Target, a DUF7683 domain-containing protein from Vibrio: MKIVIEKFDKQTELLVSELAIEQEHLDGIAQVLGLKEDDIQFLTSGAGGFDISDAQALDIEKLIDKYFYDPEYDYQLGTAD

Starting binder, a nanobody (VHH) of 121 residues: QVQLQESGGGLVQAGGSLRLSCTYSGQTSSIDVFGWFRQAPGKERETVATIRVKYDRAQYADAVKGRFTISRDNAKDTVYLEMNSLKPEDTAVYYCASAEKFSGPSGFTNWGQGTQVTVSS

Backbone model:
């Protein structure tokens, strides 16, 4: 199971791509999203996820030192195999 | 505001199947996520499955992947949990819940009363 940032097309609502998140960044991302222990269990169960706002996406870009945000798409923190 | 009522629980032998139903009513137009949760005696409540209205997307806990299916029939105002290949460890009270945002367990602000599922060997 991997933690990923999922990218969704706003018009089609289909998953377009996934950005894998390095283990070292997970605590910082959780802090940006305000996630508590129950939220982490929700995510890692495989049944959960969290919407990422425009502002949160920009904060995550700074944290991971990588551009991915495009305002024409929606983003979620989720999991993949 | 939102009322949820589970049904379909019961006693079943290992390897068997059950379908749980959750009827919803009230101010339901703002619901974005339905979830099934379960709690066994002496354990913390855990997430089983979620279905998001936006994106029409179902997700499952690892322990139930391939055995359980969450679905929604909006014409009947009902969410289902189809449970197959049941194991004794699936024994729990199962709860239906709804949320207006995909923002974690605390966002599930509406809960049903629960339905008991007991899987015997």
């Amino acid at each position: 199971m991997k933690i990923v940032i999922e990218k969704f097309d706003k018009q089609t609502e289909l998953l377009v791509s996934e950005l894998a998140i390095e283990q070292e960044h997970l605590d910082g991302i959780a802090q940006v999203l305000g996630l508590k222990e129950d939220d982490i269990q929700f995510l890692t169960s495989g049944a959960g996820g969290f919407d990422i706002s425009d502002a949160q996406a920009l904060d995550i870009e700074k944290l991971i030192d990588k551009y991915f945000y495009d305002p024409e798409y929606d983003y979620q923190l989720g999991t993949a195999d | 505001q939102v009322q949820l009522q589970e049904s379909g629980g019961g006693l079943v032998q290992a390897g068997g199947s059950l379908r749980l139903s959750c009827t919803y009513s009230g101010q339901t137009s703002s619901i974005d996520v339905f979830g099934w949760f379960r709690q066994a005696p002496g354990k913390e409540r855990e997430t089983v499955a979620t279905i998001r209205v936006k994106y029409d997307r179902a997700q499952y806990a690892d322990a139930v992947k391939g055995r359980f299916t969450i679905s929604r029939d909006n014409a009947k105002d009902t969410v289902y949990l189809e449970m197959n290949s049941l194991k004794p460890e699936d024994t729990a009270v199962y709860y239906c819940a709804s949320a207006e945002k995909f923002s974690g367990p605390s966002g599930f602000t509406n809960w049903g009363q629960g339905t008991q599922v007991t899987v015997s060997s």

Residues are numbered sequentially along each chain, without an antibody numbering scheme. The site comprised a helical patch carrying D38, D39 and F42, a loop running through A47, G48, G49 and D51, and a strand surface bearing E6, F8, D74 and Q76, with E13 on a loop alongside. The binder's CDR3 lay against the helical patch and the glycine-rich loop, while CDR2 reached from that loop to the strands.

All structures and binding outcomes here were predicted by computation, and none was measured. Each trial altered the best design so far, called the parent.

## Trial 1: R52→Y

The binder's R52, in CDR2, formed a salt bridge with the target's D51. Replacing it with tyrosine made the modelled interaction much weaker, and the parent was kept. The variant could not be placed reliably on the target. Tyrosine cannot supply a positive charge, which probably mattered because the binder's own D32 also lay close to D51.

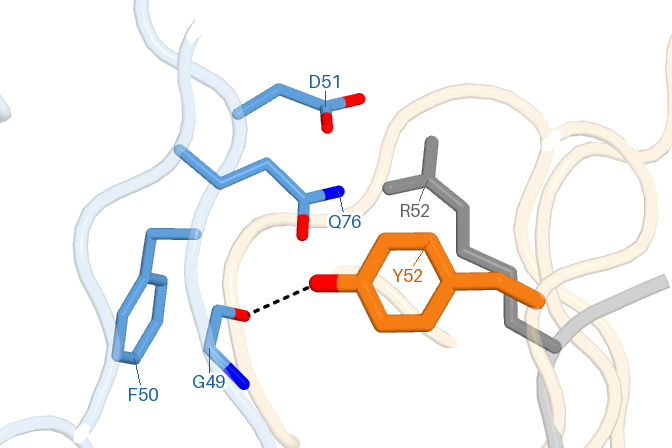
R52→Y near the target's G49, F50, D51 and Q76, with the old side chain gray, the new one orange and target residues blue. The close-ups each come from a single predicted structure, whose polar contacts are dashed; some don't hold up in repeat predictions, and the text doesn't count them.

## Trial 2: Y55→R

Y55, also in CDR2, rested against the target's F8 and E13 and hydrogen-bonded to D74. With arginine there, predicted affinity was lower, so tyrosine stayed. R55 still touched F8, made a backbone hydrogen bond with E13 and formed a salt bridge with D74, but the binder's K54 lost its own bridge to D74. The new charge seems to have displaced an existing pairing at the cost of an aromatic ring.

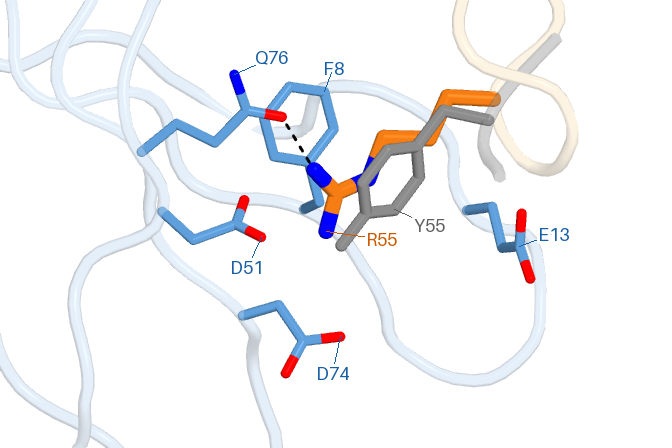
Y55→R with the target's F8, E13, D74 and Q76.

## Trial 3: Q59→L

Q59 in CDR2 lay against the target's A47 and hydrogen-bonded to the backbone of G48. The modelled interaction got stronger with leucine, and this variant became the parent. L59 gave up the hydrogen bond but kept the contact with A47. Elsewhere, the binder's T47 gained packing on the target's A47, and Y55 on Q76. A nonpolar side chain plausibly suited the alanine's methyl group better than an amide, which is costly to strip of water.

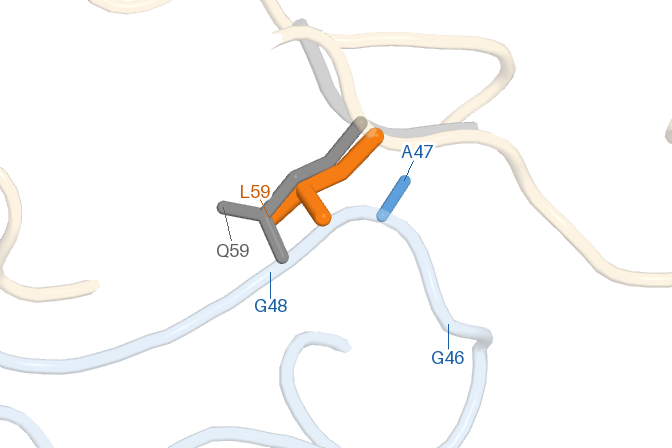
Q59→L beside the target's G46, A47 and G48.

## Trial 4: T50→P

At the start of CDR2, T50 touched the target's F42 and hydrogen-bonded to the backbone of A47. Proline brought a large fall in predicted affinity and was discarded. No dependable arrangement of the complex emerged. Proline has neither a hydroxyl nor a backbone NH, so it may have both removed the bond and distorted the binder locally.

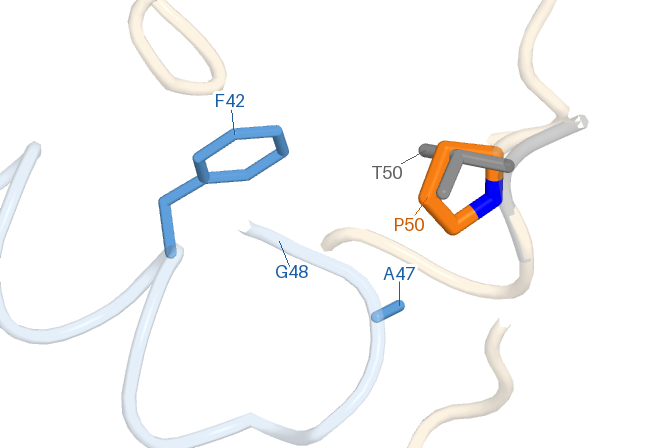
T50→P overlaid on the parent's pose, with the target's F42, A47 and G48.

## Trial 5: Y55→I

In the current parent, the binder's Y55 lay across the target's F8, E13 and Q76. Predicted affinity was far lower with isoleucine, and the parent stood. The variant's position on the target was uncertain. A short, branched side chain presumably could not replace the reach, flat face and polar tip of tyrosine.

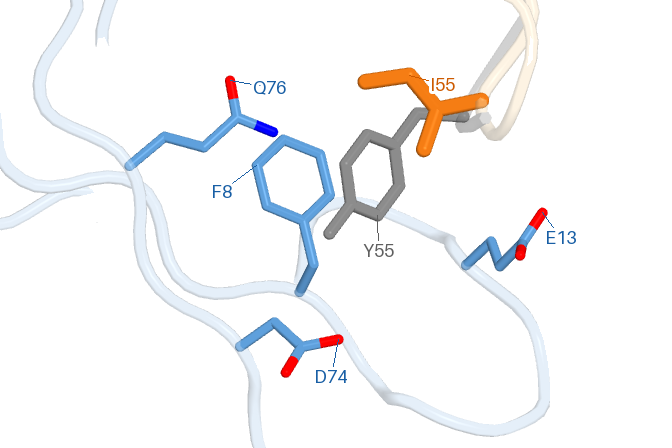
Y55→I superimposed on the parent's pose, near the target's F8, E13, D74 and Q76.

## Trial 6: Y55→P

Proline next replaced the same tyrosine, which spanned the target's F8, E13 and Q76. The modelled interaction got weaker, and the substitution was dropped. P55 touched only E13, and the binder's K54 lost its salt bridge with D74. These losses offer a likely reason, though the contacts do not explain why proline cost less than isoleucine.

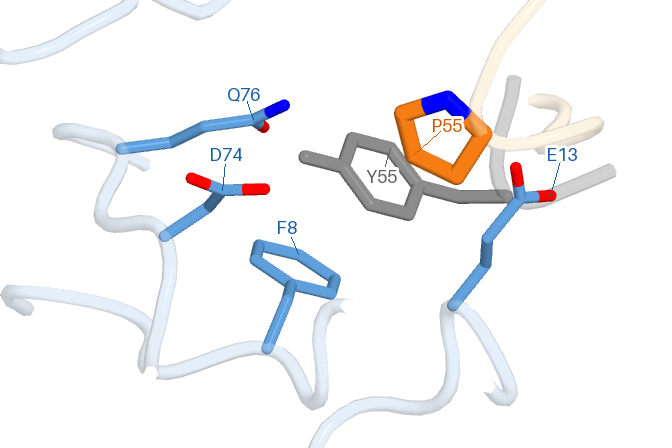
Y55→P with the target's F8, E13, D74 and Q76.

## Trial 7: R52→Q and P105→R

The binder's R52 paired with the target's D51, while P105 in CDR3 sat against D38, D39 and F42. Substituting glutamine and arginine together lowered predicted affinity sharply, and neither was retained. The model settled on no trustworthy binding geometry. Removing the charge at 52 again was a plausible cause, but its effect could not be separated from that of a long arginine beside the helix.

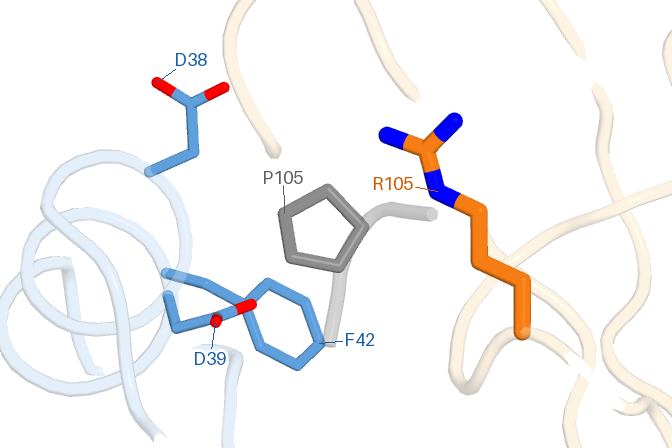
P105→R laid onto the parent's pose, with the target's D38, D39 and F42.

## Trial 8: G104→L and P105→I

In CDR3, G104 only grazed the target's D39, F42, G49 and F50, and P105 rested on D38, D39 and F42. With leucine and isoleucine in their places, the modelled interaction was far weaker, and the parent was unchanged. How this variant would bind was left unresolved. Two larger side chains may have crowded the helix, or the loop may have needed the backbone shapes that glycine and proline favor.

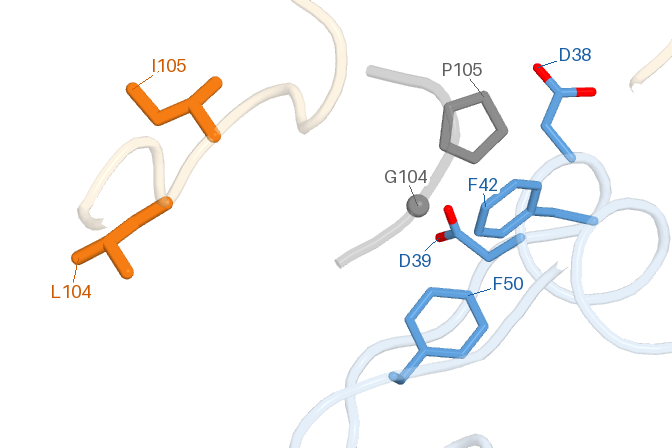
G104→L and P105→I overlaid on the parent's pose, facing the target's D38, D39, F42 and F50.

## Trial 9: F108→I

F108 in CDR3 packed against the target's F42. Isoleucine gave much lower predicted affinity and was not carried forward. I108 made no consistent contact with the target, and the binder's E44 now lay near the target's D38, bringing two negative charges together. Hydrophobicity alone was apparently insufficient, and the ring was probably needed to reach F42.

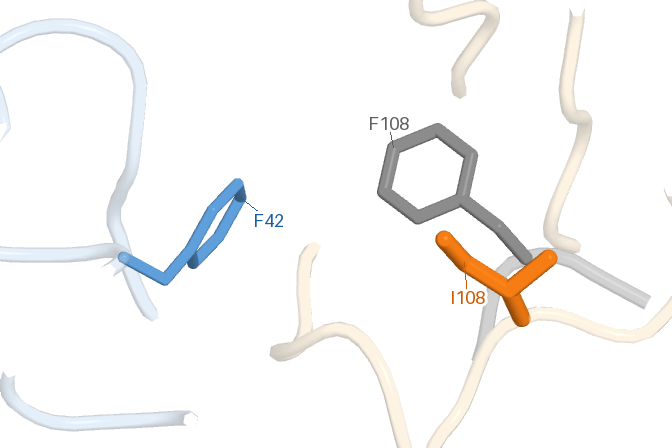
F108→I next to the target's F42.

## Trial 10: L59→F

The binder's L59, introduced in trial 3, touched the target's A47. Enlarging it to phenylalanine weakened the modelled interaction greatly, so leucine remained. The complex could not be modelled with confidence. Since glutamine and leucine had both fitted, the broad, rigid ring may have been too bulky beside the target's loop.

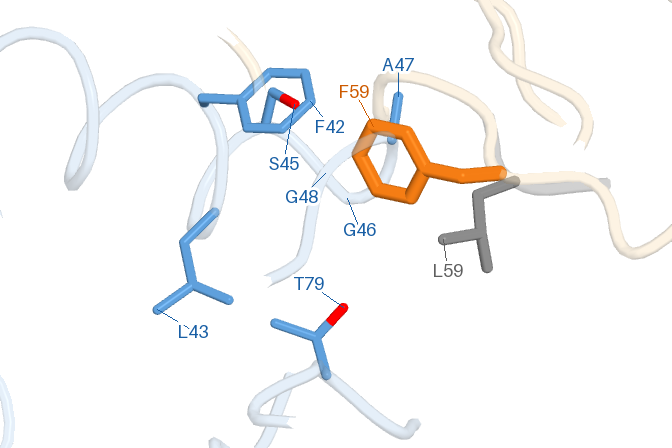
L59→F laid onto the parent's pose, with the target's F42, G46, A47, G48 and T79.

## Trial 11: Y55→W

Tryptophan took the place of the binder's Y55, which contacted the target's F8, E13 and Q76. Predicted affinity dropped steeply, and the parent was kept. Yet W55 retained all those contacts and added D74, while the binder's R57 gained a hydrogen bond to Q76. The contacts do not account for this result, a reminder that touching more residues need not improve a design.

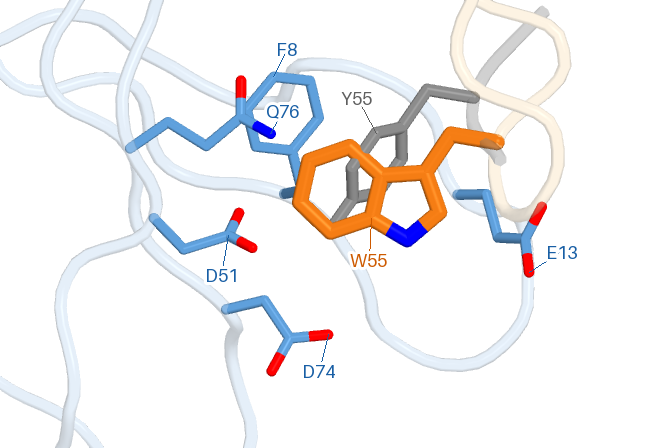
Y55→W among the target's F8, E13, D51, D74 and Q76.

## Trial 12: T50→N

Asparagine replaced the binder's T50, which touched the target's F42 and bonded to the backbone of A47. The modelled interaction became much weaker, and threonine stayed. No convincing docked structure was obtained. Asparagine can form hydrogen bonds, but its amide sits farther out than threonine's hydroxyl. Together with the proline result, this suggested a need for threonine's particular size and bonding geometry.

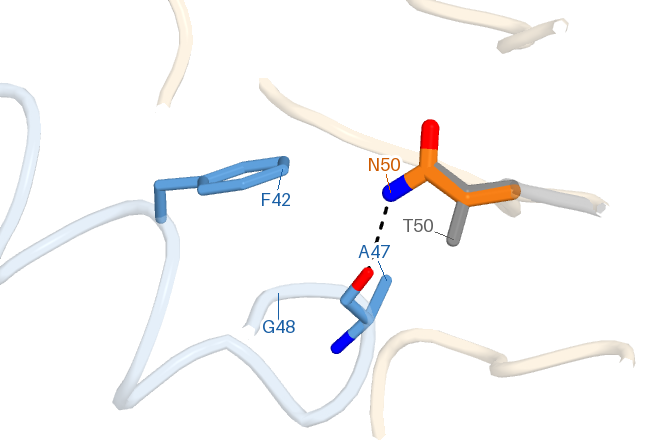
T50→N with the target's F42, A47 and G48.

## Trial 13: F102→W

F102 in CDR3 lay on the target's F42, G48 and G49 and made a backbone-to-backbone hydrogen bond with D51. Predicted affinity was much higher with tryptophan, and the variant became the new parent. W102 preserved those interactions, extended its packing to F50, D51 and Q76, and hydrogen-bonded to Q76, which the binder's Y55 no longer touched. Glycines leave the backbone exposed, so this loop probably offered a good bed for a large, flat ring, and the indole NH supplied a donor that phenylalanine lacks.

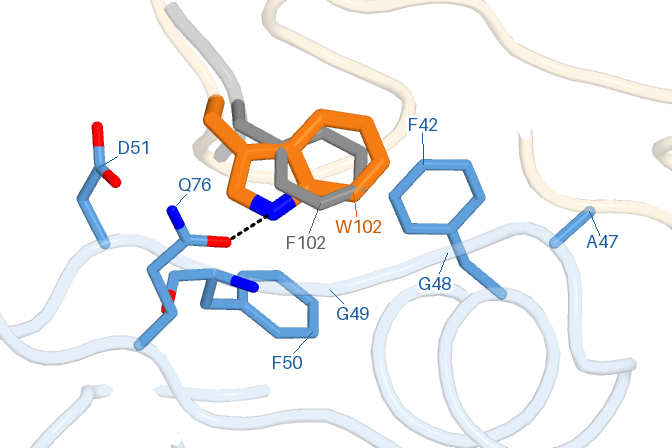
W102 replacing F102 beside the target's F42, G48, G49, F50, D51 and Q76.

## Trial 14: Y55→F

The binder's Y55 now rested on the target's F8 and E13, and phenylalanine removed only its hydroxyl. The result was a far weaker modelled interaction, and the substitution was set aside. The variant had no well-defined placement. The hydroxyl may have mattered on this acidic surface, as its bond to D74 in the starting design suggested, although that bond was not seen in the current parent.

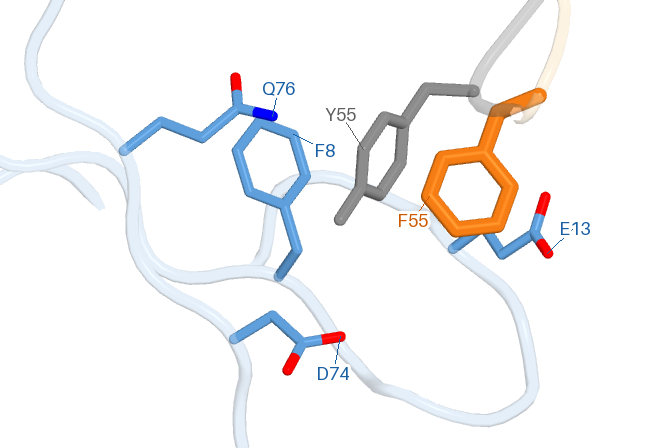
Y55→F near the target's F8, E13, D74 and Q76.

## Trial 15: R57→F and G107→A

R57 in CDR2 formed a salt bridge with the target's E6 and touched F8, whereas G107 in CDR3 had no lasting target contact. Phenylalanine and alanine together raised predicted affinity, and both passed into the new parent. F57 packed against E6, F8 and L15, while A107 still made no steady contact. The binder's Y55 regained its hydrogen bond to D74, and T50 lost contact with F42. Covering the nonpolar F8 and L15 may have outweighed the salt bridge, but alanine could also have steadied CDR3, so neither substitution can be credited alone.

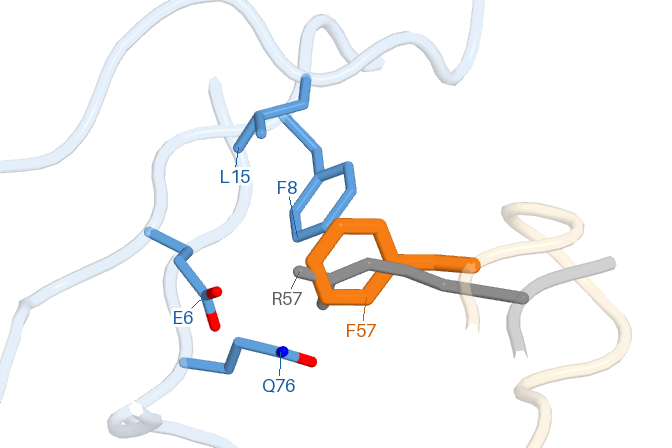
R57→F with the target's E6, F8, L15 and Q76.

## Trial 16: L59→M and P105→A

The binder's L59 touched the target's A47, and P105 touched D38, D39 and F42. Methionine and alanine left predicted affinity about the same, so the parent was retained. M59 still met A47, while A105 kept only F42. Flexible methionine seemed an adequate stand-in for leucine, and the contacts with the aspartates seemed dispensable, although opposing effects could have cancelled.

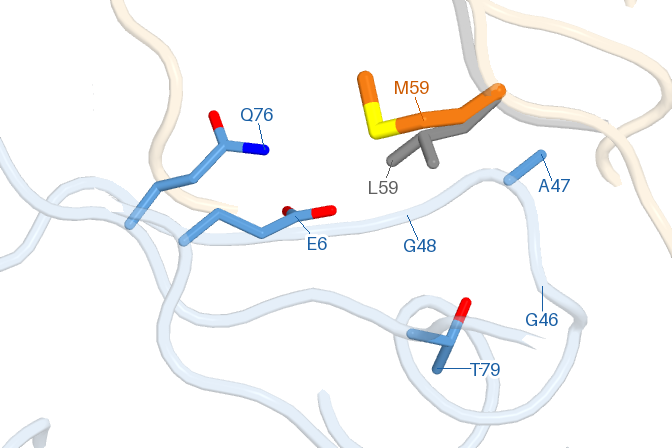
L59→M near the target's G46, A47, G48 and T79.

## Trial 17: K54→R

K54 in CDR2 lay against the target's E13 and formed a salt bridge with D74. The modelled interaction was essentially unchanged with arginine, and lysine stayed. R54 kept both contacts, adding a salt bridge with E13 and a hydrogen bond to the backbone of K10. Such polar contacts compete with water, which may be why they brought no clear gain.

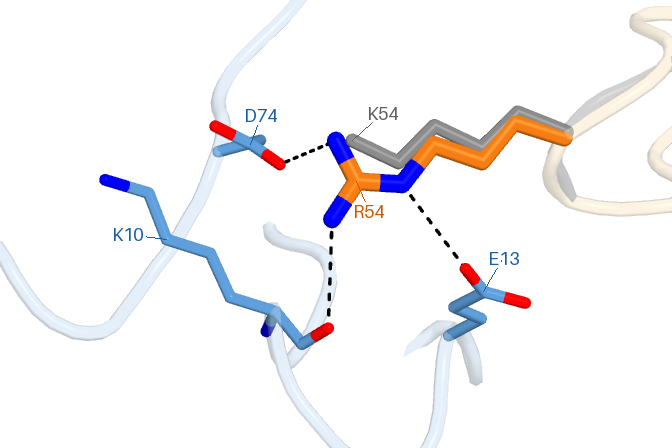
K54→R with the target's K10, E13 and D74.

## The best design and what the target wants

The best design came from trial 15 and carried R57→F, Q59→L, F102→W and G107→A. Its interface was modelled confidently, and its predicted affinity was much higher than that of the start.

Final sequence: QVQLQESGGGLVQAGGSLRLSCTYSGQTSSIDVFGWFRQAPGKERETVATIRVKYDFALYADAVKGRFTISRDNAKDTVYLEMNSLKPEDTAVYYCASAEKWSGPSAFTNWGQGTQVTVSS

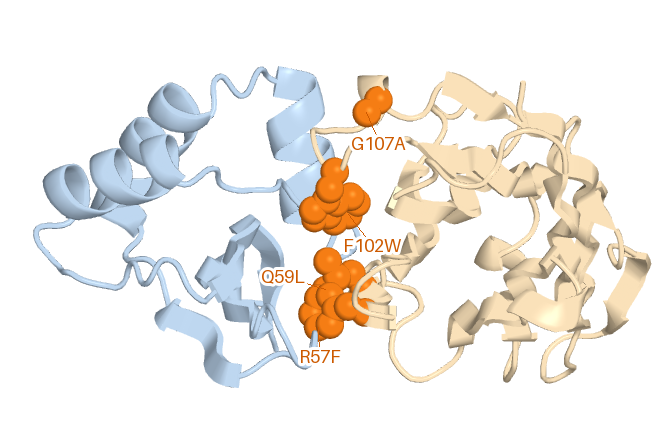
The whole final complex, with the target pale blue, the binder pale orange and the side chains that differ from the start as orange spheres.

The predictions favored aromatic cover for the target's F42 and glycine-rich loop: tryptophan at binder position 102, also bonding to Q76, and phenylalanine at 108. Beside the target's A47, they favored threonine at 50 and a medium-sized nonpolar residue at 59. On the strand surface, tyrosine at 55 outperformed every replacement tried, and phenylalanine at 57 appeared to suit F8 and L15, though it was tested only with alanine at 107.

Positive charge was favored at specific places, with arginine at binder position 52 facing the target's D51 and either lysine or arginine at 54 facing D74. The predictions argued against removing the charge at 52, adding one at 55, putting phenylalanine at 59, or enlarging 104 and 105 together.